The target is a DinB family protein from Bacillaceae: MNKNFLNYHFWATNKVLDHLGTLPEGILSKEIPNVFPSILKTLEHLYAVESMWIQRIQGNNLSAFPEITFQNIPQAREAFSEVHSQYLAASNTEDNKLIYYQNTKGQMFCSQLWDIFIHIVNHGTYHRGNITSMLRQLGEKGISTDFIIYLRESHDKGI

The starting minibinder, the first baseline: MKLTEEEKEALKAARRAFFQRMMEIQKDGTMDPEKQKILDKIGLKFQRIYRRIMRENGEDIEDDD

Computed backbone of the complex, before any changes:
């Protein structure tokens, strides 16, 4: 189990949220051609997927994909902080247990806990790339959330 | 290994029943950790064999979820 990978994901999410919080009010909701139609919709999707997976890890199956709407960055930060604390708690084990879960169609699957963690980290990295692309389309600065940057910062702090 | 349509349906039904039982045990949350490790090994092997057999029989077992 590699807690550094999860801690990277939390750090990278907060880096993006910090930057987005400095931007003009209308940027987040502006519709542009991309994977999702706005930065806000991309954040909502990222949170919804993370929320769905922690529910699956905790033994709760959702009958529908979560519908999430953020009013502003402080609200999004609070939501991500809450779900990330649940991931941190779930990661506090040496047991790479097998998680059984359903999709919204009732189909059943199983995945190992650490593969799920890797999945949500990779999913987060993918959509942070989409957000950087959207920022550039909107004439805003992107942000770097490369894993190696996190690792170098962690070594500087003795983590 | 080639399966008839009836055999494929029986294997799918067996998998559904096994997974449903595992989900009930998981939700209950009272399983002895050593027993849980044994069940996980069984589950991983079952899923690996199931996926191999079904792919060999032309079944699409992948999901976007």
């Amino acid at each position: 189990m590699n807690k550094n990978f999860l801690n990277y994901h939390f750090w990278a999410t907060n880096k993006v949220l910090d930057h987005l919080g400095t931007l003009p009010e209308g940027i987040l909701s502006k519709e542009i051609p991309n994977v999702f139609p706005s930065i806000l919709k991309t954040l909502e999707h990222l949170y919804a997927v993370e929320s769905m997976w922690i529910q699956r890890i905790q033994g709760n199956n959702l009958s529908a994909f979560p519908e999430i709407t953020f009013q502003n960055i402080p609200q999004a930060r609070e939501a991500f902080s809450e779900v990330h604390s649940q991931y941190l708690a779930a990661s506090n084990t040496e047991d790479n247990k097998l998680i059984y879960y359903q999709n919204t169609k009732g189909q059943m699957f199983c995945s190992q806990l650490w593969d799920i963690f890797i999945h949500i980290v990779n999913h987060g990295t993918y959509h942070r790339g989409n957000i950087t692309s959207m920022l550039r389309q909107l004439g805003e600065k992107g942000i770097s959330t490369d894993f190696i940057i996190y690792l170098r910062e962690s070594h500087d702090k003795g983590i | 290994m080639k399966l008839t349509e009836e055999e494929k349906e029986a294997l799918k039904a067996a998998r559904r029943a096994f997974f449903q039982r595992m989900m009930e045990i998981q939700k209950d949350g009272t399983m002895d950790p050593e027993k849980q490790k044994i069940l996980d090994k069984i589950g991983l092997k079952f899923q690996r064999i199931y996926r191999r057999i079904m792919r060999e029989n032309g079944e699409d077992i992948e999901d976007d979820d």

All structures here are computed, so every effect on binding is a prediction, not a measurement.

What happens when the binder has methionine in place of Arg16, which touches target Met108 from helix 1, and glutamate in place of Asp40, which hydrogen-bonds to target Leu98's backbone from helix 2?

The mutant scores far below the baseline. It cannot be placed reliably on the target, so contacts offer no explanation.

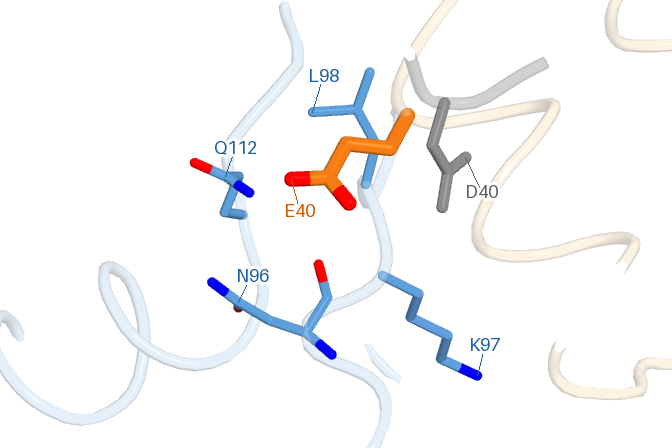
Glutamate (new, orange) in place of Asp40 (old, gray), overlaid on the baseline pose near target Lys97 and Leu98 (blue). These views use one predicted model apiece and draw its polar contacts as dashes; some don't hold up in repeat predictions, and the text doesn't count them.

What about tyrosine in place of helix 1's Met23, which lies against target Tyr100, Tyr101, Gln102 and Met108, with glycine in place of Asp63, a tail residue hydrogen-bonded to target Asn103?

Predicted binding is much weaker, and the pose is uncertain. A rigid ring may fit poorly where flexible methionine sits.

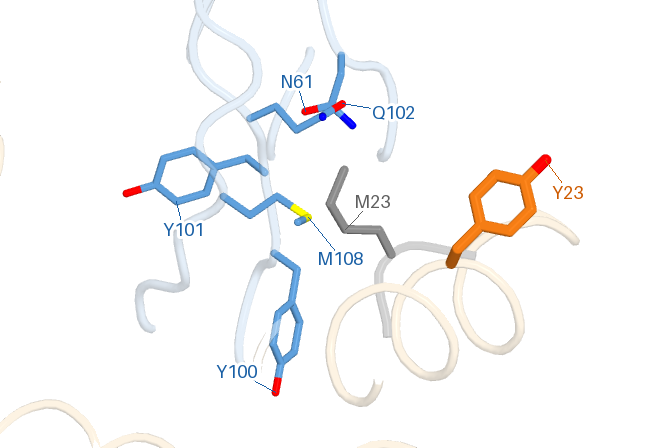
Tyrosine in place of Met23, overlaid on the baseline pose near target Tyr100 and Met108.

Binder Gln26 (helix 1) hydrogen-bonds to target Tyr100's backbone, and Leu44 (helix 2) touches target Leu98 and Gln112. How do phenylalanine in place of Gln26 and aspartate in place of Leu44 fare?

They score far below the baseline, with no dependable pose. Losing either a hydrogen-bonding amide or a hydrophobic contact could be responsible.

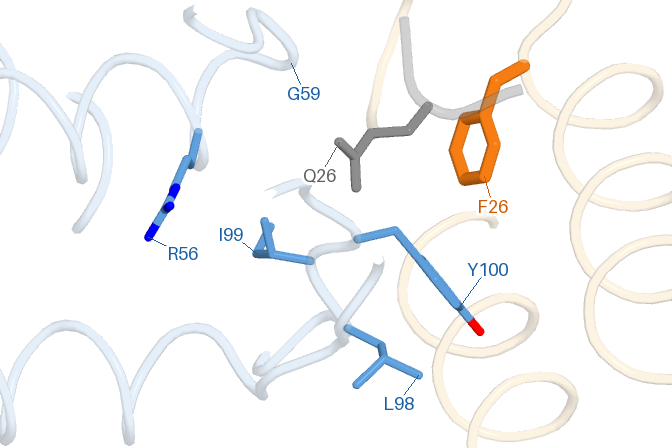
Phenylalanine in place of Gln26, overlaid on the baseline pose near target Ile99 and Tyr100.

What follows from tyrosine in place of Arg15, hydrogen-bonded from helix 1 to target Met108's backbone, and alanine in place of Gly43, which grazes target Leu98 and Tyr100 from helix 2?

This mutant is predicted to bind far more tightly and becomes the baseline. Tyr15 keeps the bond and also rests against Met108, while Ala43 meets Tyr100. Binder Asp40 now bonds to Tyr100 instead of Leu98, and binder Gln47 to target Cys110's backbone. Closer packing and alanine's preference for helices may both help.

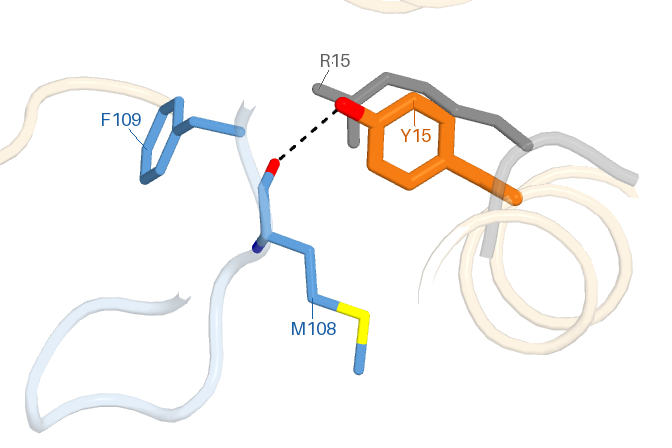
Tyrosine in place of Arg15, near target Met108 and Phe109.

How does the binder fare with phenylalanine in place of Met23, still against target Tyr100 through Gln102 and Met108, and asparagine in place of Asp63, now against target Phe109?

It scores below the baseline. Phe23 trades methionine's partners for target Gly59 and Asn61, again suggesting that a ring fits poorly, and Asn63 makes only glancing contact.

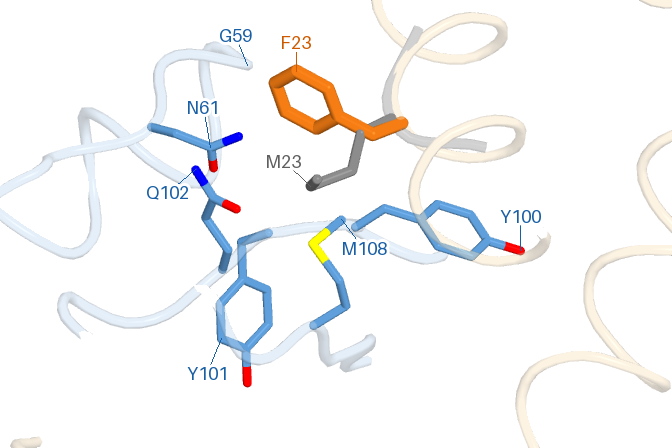
Phenylalanine in place of Met23, near target Gly59, Asn61 and Tyr100.

In helix 2, what comes of aspartate in place of Leu39, which skims target Tyr100, and arginine in place of Gln47, which contacts target Phe109 and bonds to Cys110?

A much weaker binder is expected. Asp39 still skims Tyr100, while Arg47 keeps the bond but loses Phe109, and binder Tyr15 loses its hydrogen bond. Charges may suit this largely nonpolar patch poorly.

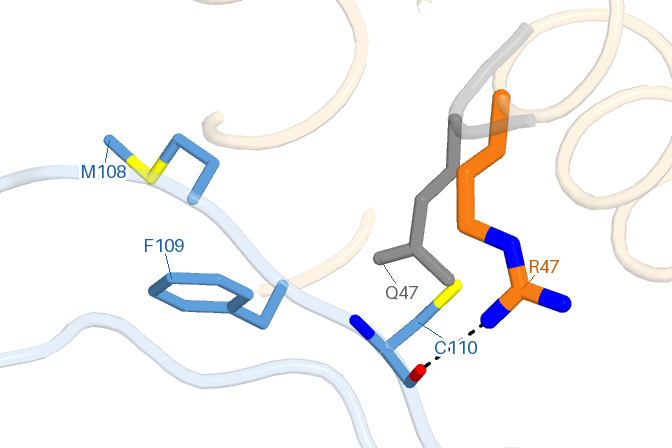
Arginine in place of Gln47, near target Phe109 and Cys110.

What is the effect of tyrosine in place of Ala43, beside target Tyr100, with glutamate in place of Asp63, beside target Phe109?

The changes are predicted to weaken binding. Tyr43 additionally reaches target Cys110, but binder Phe19 leaves Phe109 and Cys110, and Glu63 hardly meets Phe109. Bulk at position 43 may displace helix 1.

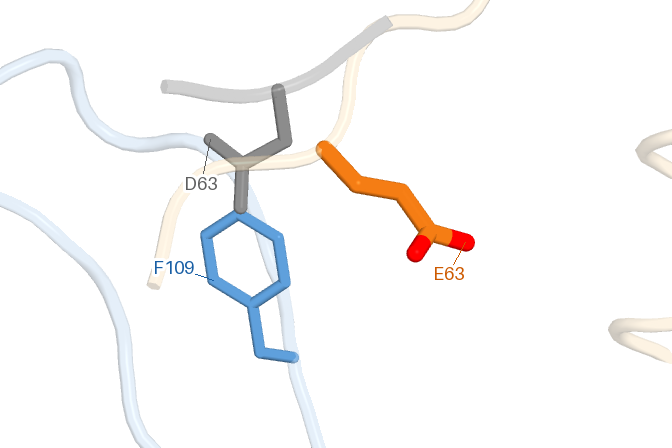
Glutamate in place of Asp63 near target Phe109, with the old binder overlaid on the new pose.

What about tryptophan in place of Tyr15 and lysine in place of Gln47, replacing the residues bonded to the target backbone at Met108 and Cys110?

The pair scores far below the baseline. Trp15 only brushes Met108, and Lys47 touches Cys110 without bonding. The missing hydrogen bonds are a likely cause.

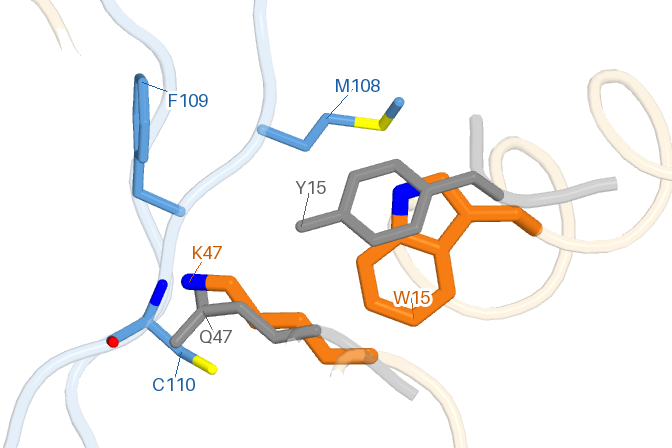
Lysine in place of Gln47 and tryptophan in place of Tyr15, near target Met108 through Cys110.

How do lysine in place of Arg16, against target Met108, and aspartate in place of Ala43, against target Tyr100, affect the binder?

It is predicted to bind far more weakly. Lys16 retains Met108 and Asp43 hydrogen-bonds to Tyr100, but binder Met23 loses target Tyr101 and Gln102. Burying a carboxylate may cost more than the bond repays.

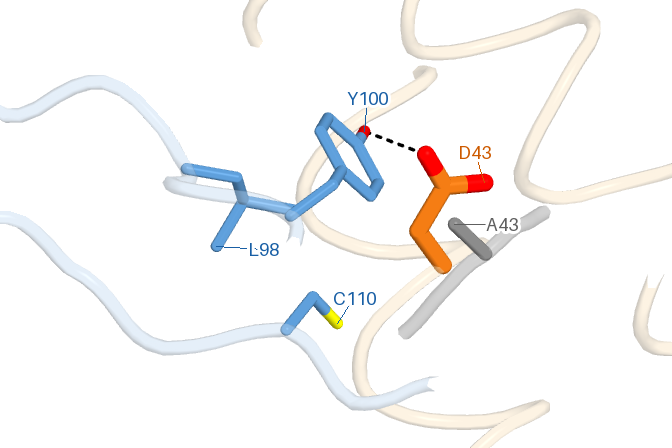
Aspartate in place of Ala43, near target Leu98 and Tyr100.

What results from glutamate in place of helix 1's Gln20, touching target Met108, and lysine in place of the tail's Asp60, whose backbone bonds to target Gln107?

The mutant scores about level with the baseline, which stays. Both contacts survive, perhaps because neither needs a particular charge, and added tail contacts bring no evident gain.

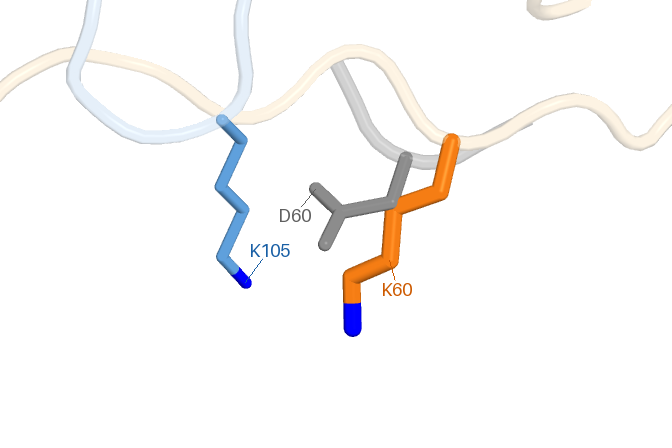
Lysine in place of Asp60, near target Lys105.

What if tryptophan in place of Tyr15, the partner of target Met108, comes with threonine in place of Glu62, a tail residue grazing target Gln107?

A weaker binder is expected. Trp15 keeps tyrosine's contacts, while Thr62 has no lasting partner. Binder Met23 loses contacts and Gln26 shifts its bond from target Tyr100 to Leu98, so the larger ring may nudge helix 1.

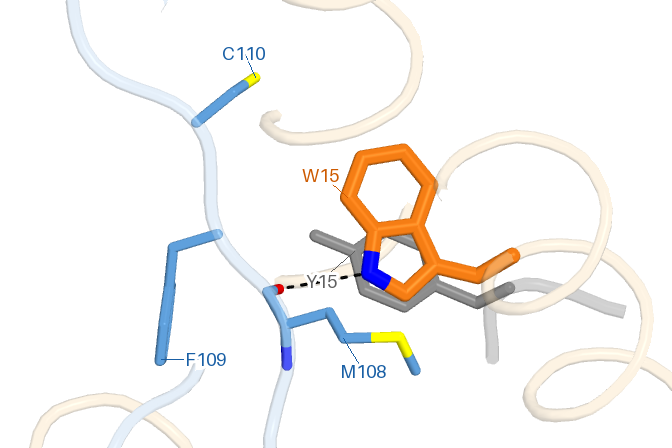
Tryptophan in place of Tyr15, near target Met108.

At those same contacts with target Met108 and Gln107, how do isoleucine in place of Tyr15 and lysine in place of Glu62 compare?

They score below the baseline. Neither new residue holds a steady contact, and isoleucine's inability to hydrogen-bond through its side chain probably contributes.

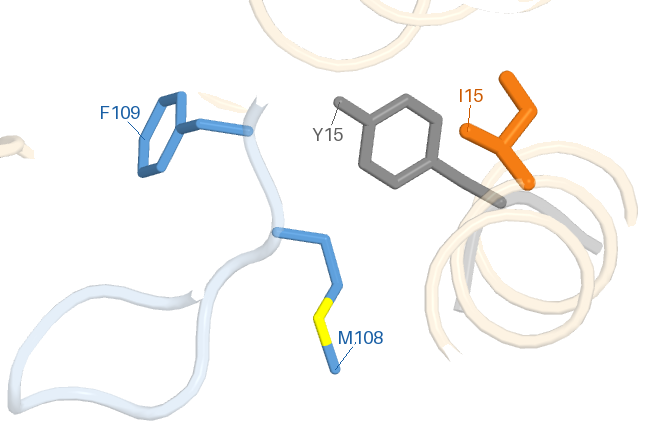
Isoleucine in place of Tyr15, near target Met108 and Phe109.

What happens with glutamate in place of Arg16, next to target Met108, and leucine in place of Ala43, next to target Tyr100?

Predicted binding weakens greatly. Both contacts persist and Leu43 adds target Cys110, but binder Met23 loses target Tyr101, Gln102 and Met108. Position 43 seems short of room, though the charge reversal could also matter.

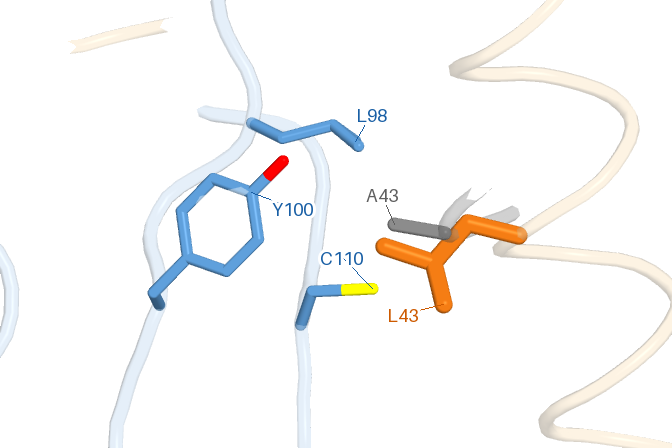
Leucine in place of Ala43, near target Tyr100 and Cys110.

What about asparagine in place of Tyr15, bonded to target Met108, and glutamate in place of the tail's Asp64, salt-bridged to target Arg56?

This mutant scores far below the baseline. Asn15 scarcely reaches Met108, and Glu64 exchanges the salt bridge for contacts with target Thr104 and Lys105. Either loss could explain the drop.

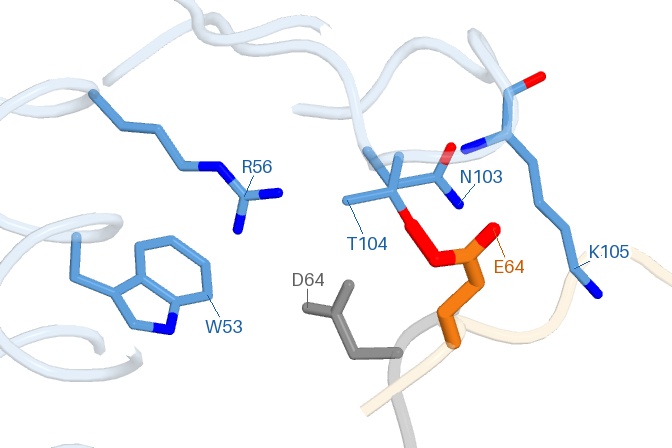
Glutamate in place of Asp64, near target Arg56, Thr104 and Lys105.

Binder Phe19 (helix 1) nestles among target Tyr100, Met108, Phe109 and Cys110, while the tail's Asp65 brushes target His45. What follows from asparagine in place of Phe19 and tyrosine in place of Asp65?

The mutant is predicted to bind much more weakly, and no reliable pose emerges. A small polar side chain probably cannot fill phenylalanine's hydrophobic site.

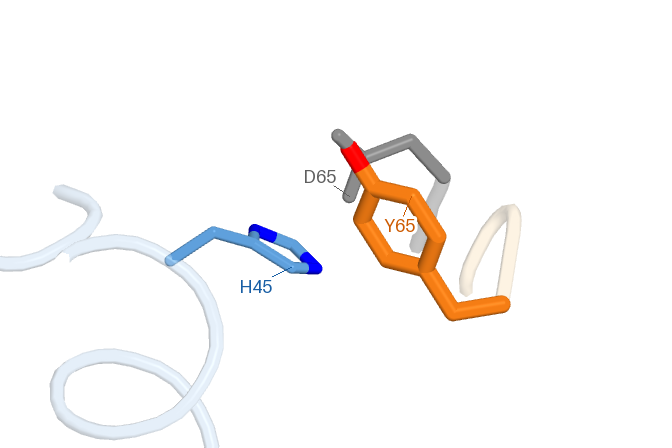
Tyrosine in place of Asp65, overlaid on the baseline pose near target His45.

How does tryptophan in place of Tyr15, against target Met108, fare alongside leucine in place of Asp63, against target Phe109?

The combination scores below the baseline. Trp15 preserves the bond and packing, but Leu63 finds no stable contact and binder Phe19 slips off target Cys110. Tryptophan may again shift helix 1.

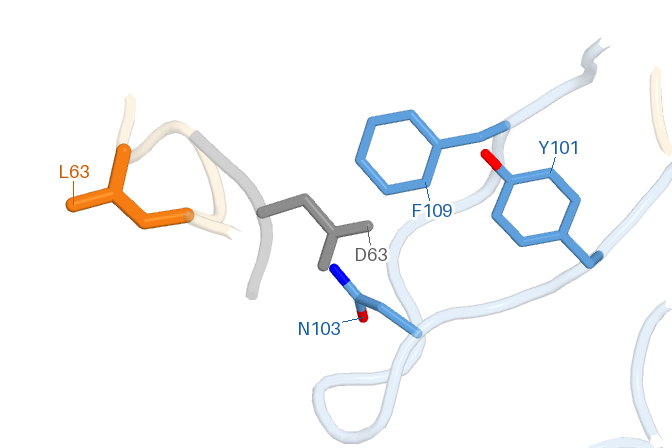
Leucine in place of Asp63, near target Asn103 and Phe109.

What comes of arginine in place of Gln26, bonded to target Tyr100's backbone, and phenylalanine in place of Leu44, touching target Leu98?

These changes are predicted to weaken binding. Phe44 still touches Leu98, while Arg26 moves the bond to Leu98's backbone and sits near target Lys97, where like charges may repel.

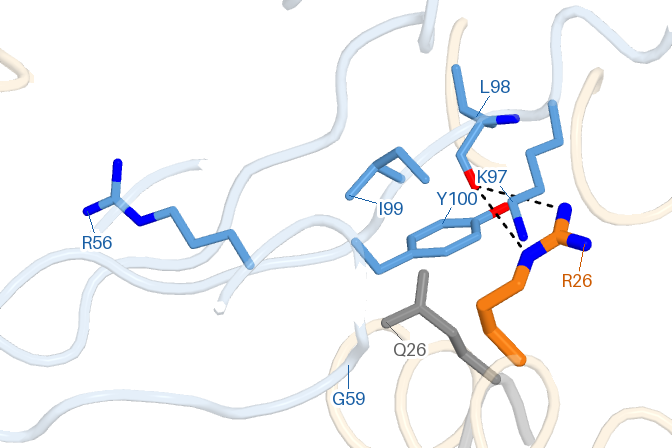
Arginine in place of Gln26, near target Lys97, Leu98 and Tyr100.

What is the effect of tyrosine in place of Arg16, against target Met108, and valine in place of helix 2's Arg51, which grazes target Phe109?

The mutant is expected to be a stronger binder and becomes the baseline. Both positions keep similar contacts, while binder Leu44 gains target Cys110 and the tail adds contacts with target Phe109 and Gln107. Uncharged side chains may suit this patch better, though neither change is tested alone.

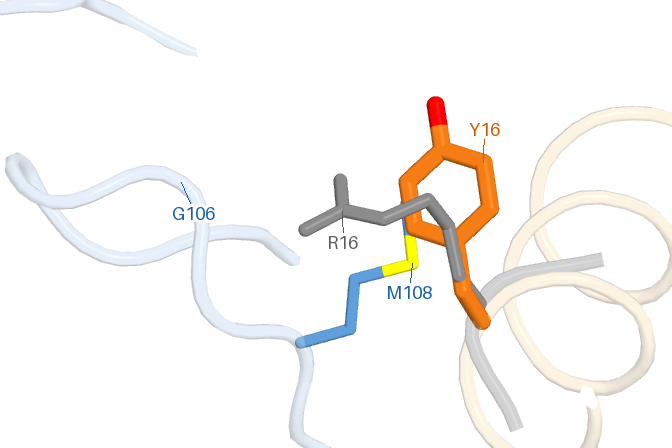
Tyrosine in place of Arg16, near target Gly106 and Met108.

The best design carries Tyr15, Tyr16, Ala43 and Val51 and scores far above the start: MKLTEEEKEALKAAYYAFFQRMMEIQKDGTMDPEKQKILDKIALKFQRIYVRIMRENGEDIEDDD

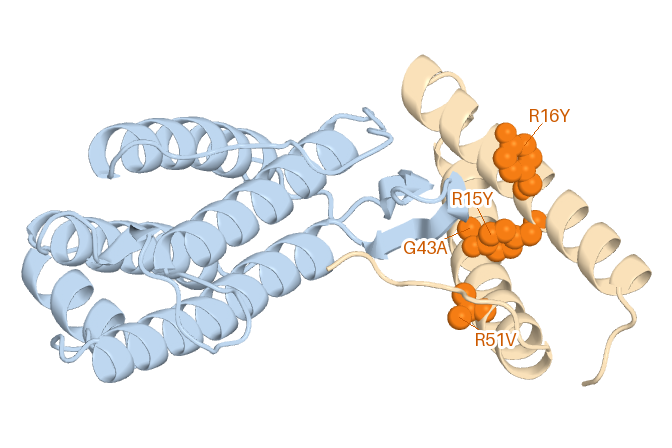
The final complex, with the target pale blue, the binder pale orange and changed side chains as orange spheres.

The predictions favor a binder that covers the target's strands around Tyr100 and Met108 through Cys110 with nonpolar side chains and hydrogen-bonds to their backbone. On the binder, that means aromatic Phe19 and flexible Met23 at the center, tyrosines at 15 and 16, small Ala43 and hydrophobic Leu44. Binder Tyr15, Gln26 and Gln47 supply the bonds to the backbone, Asp40 bonds to target Tyr100, and Asp64 pairs with target Arg56.

Because the changes come in pairs, individual preferences remain inferences. Still, the predictions favor avoiding rings at binder position 23, bulk or charge at 43, positive charge at 26 or 47, a small polar residue at 19, and replacements for Tyr15.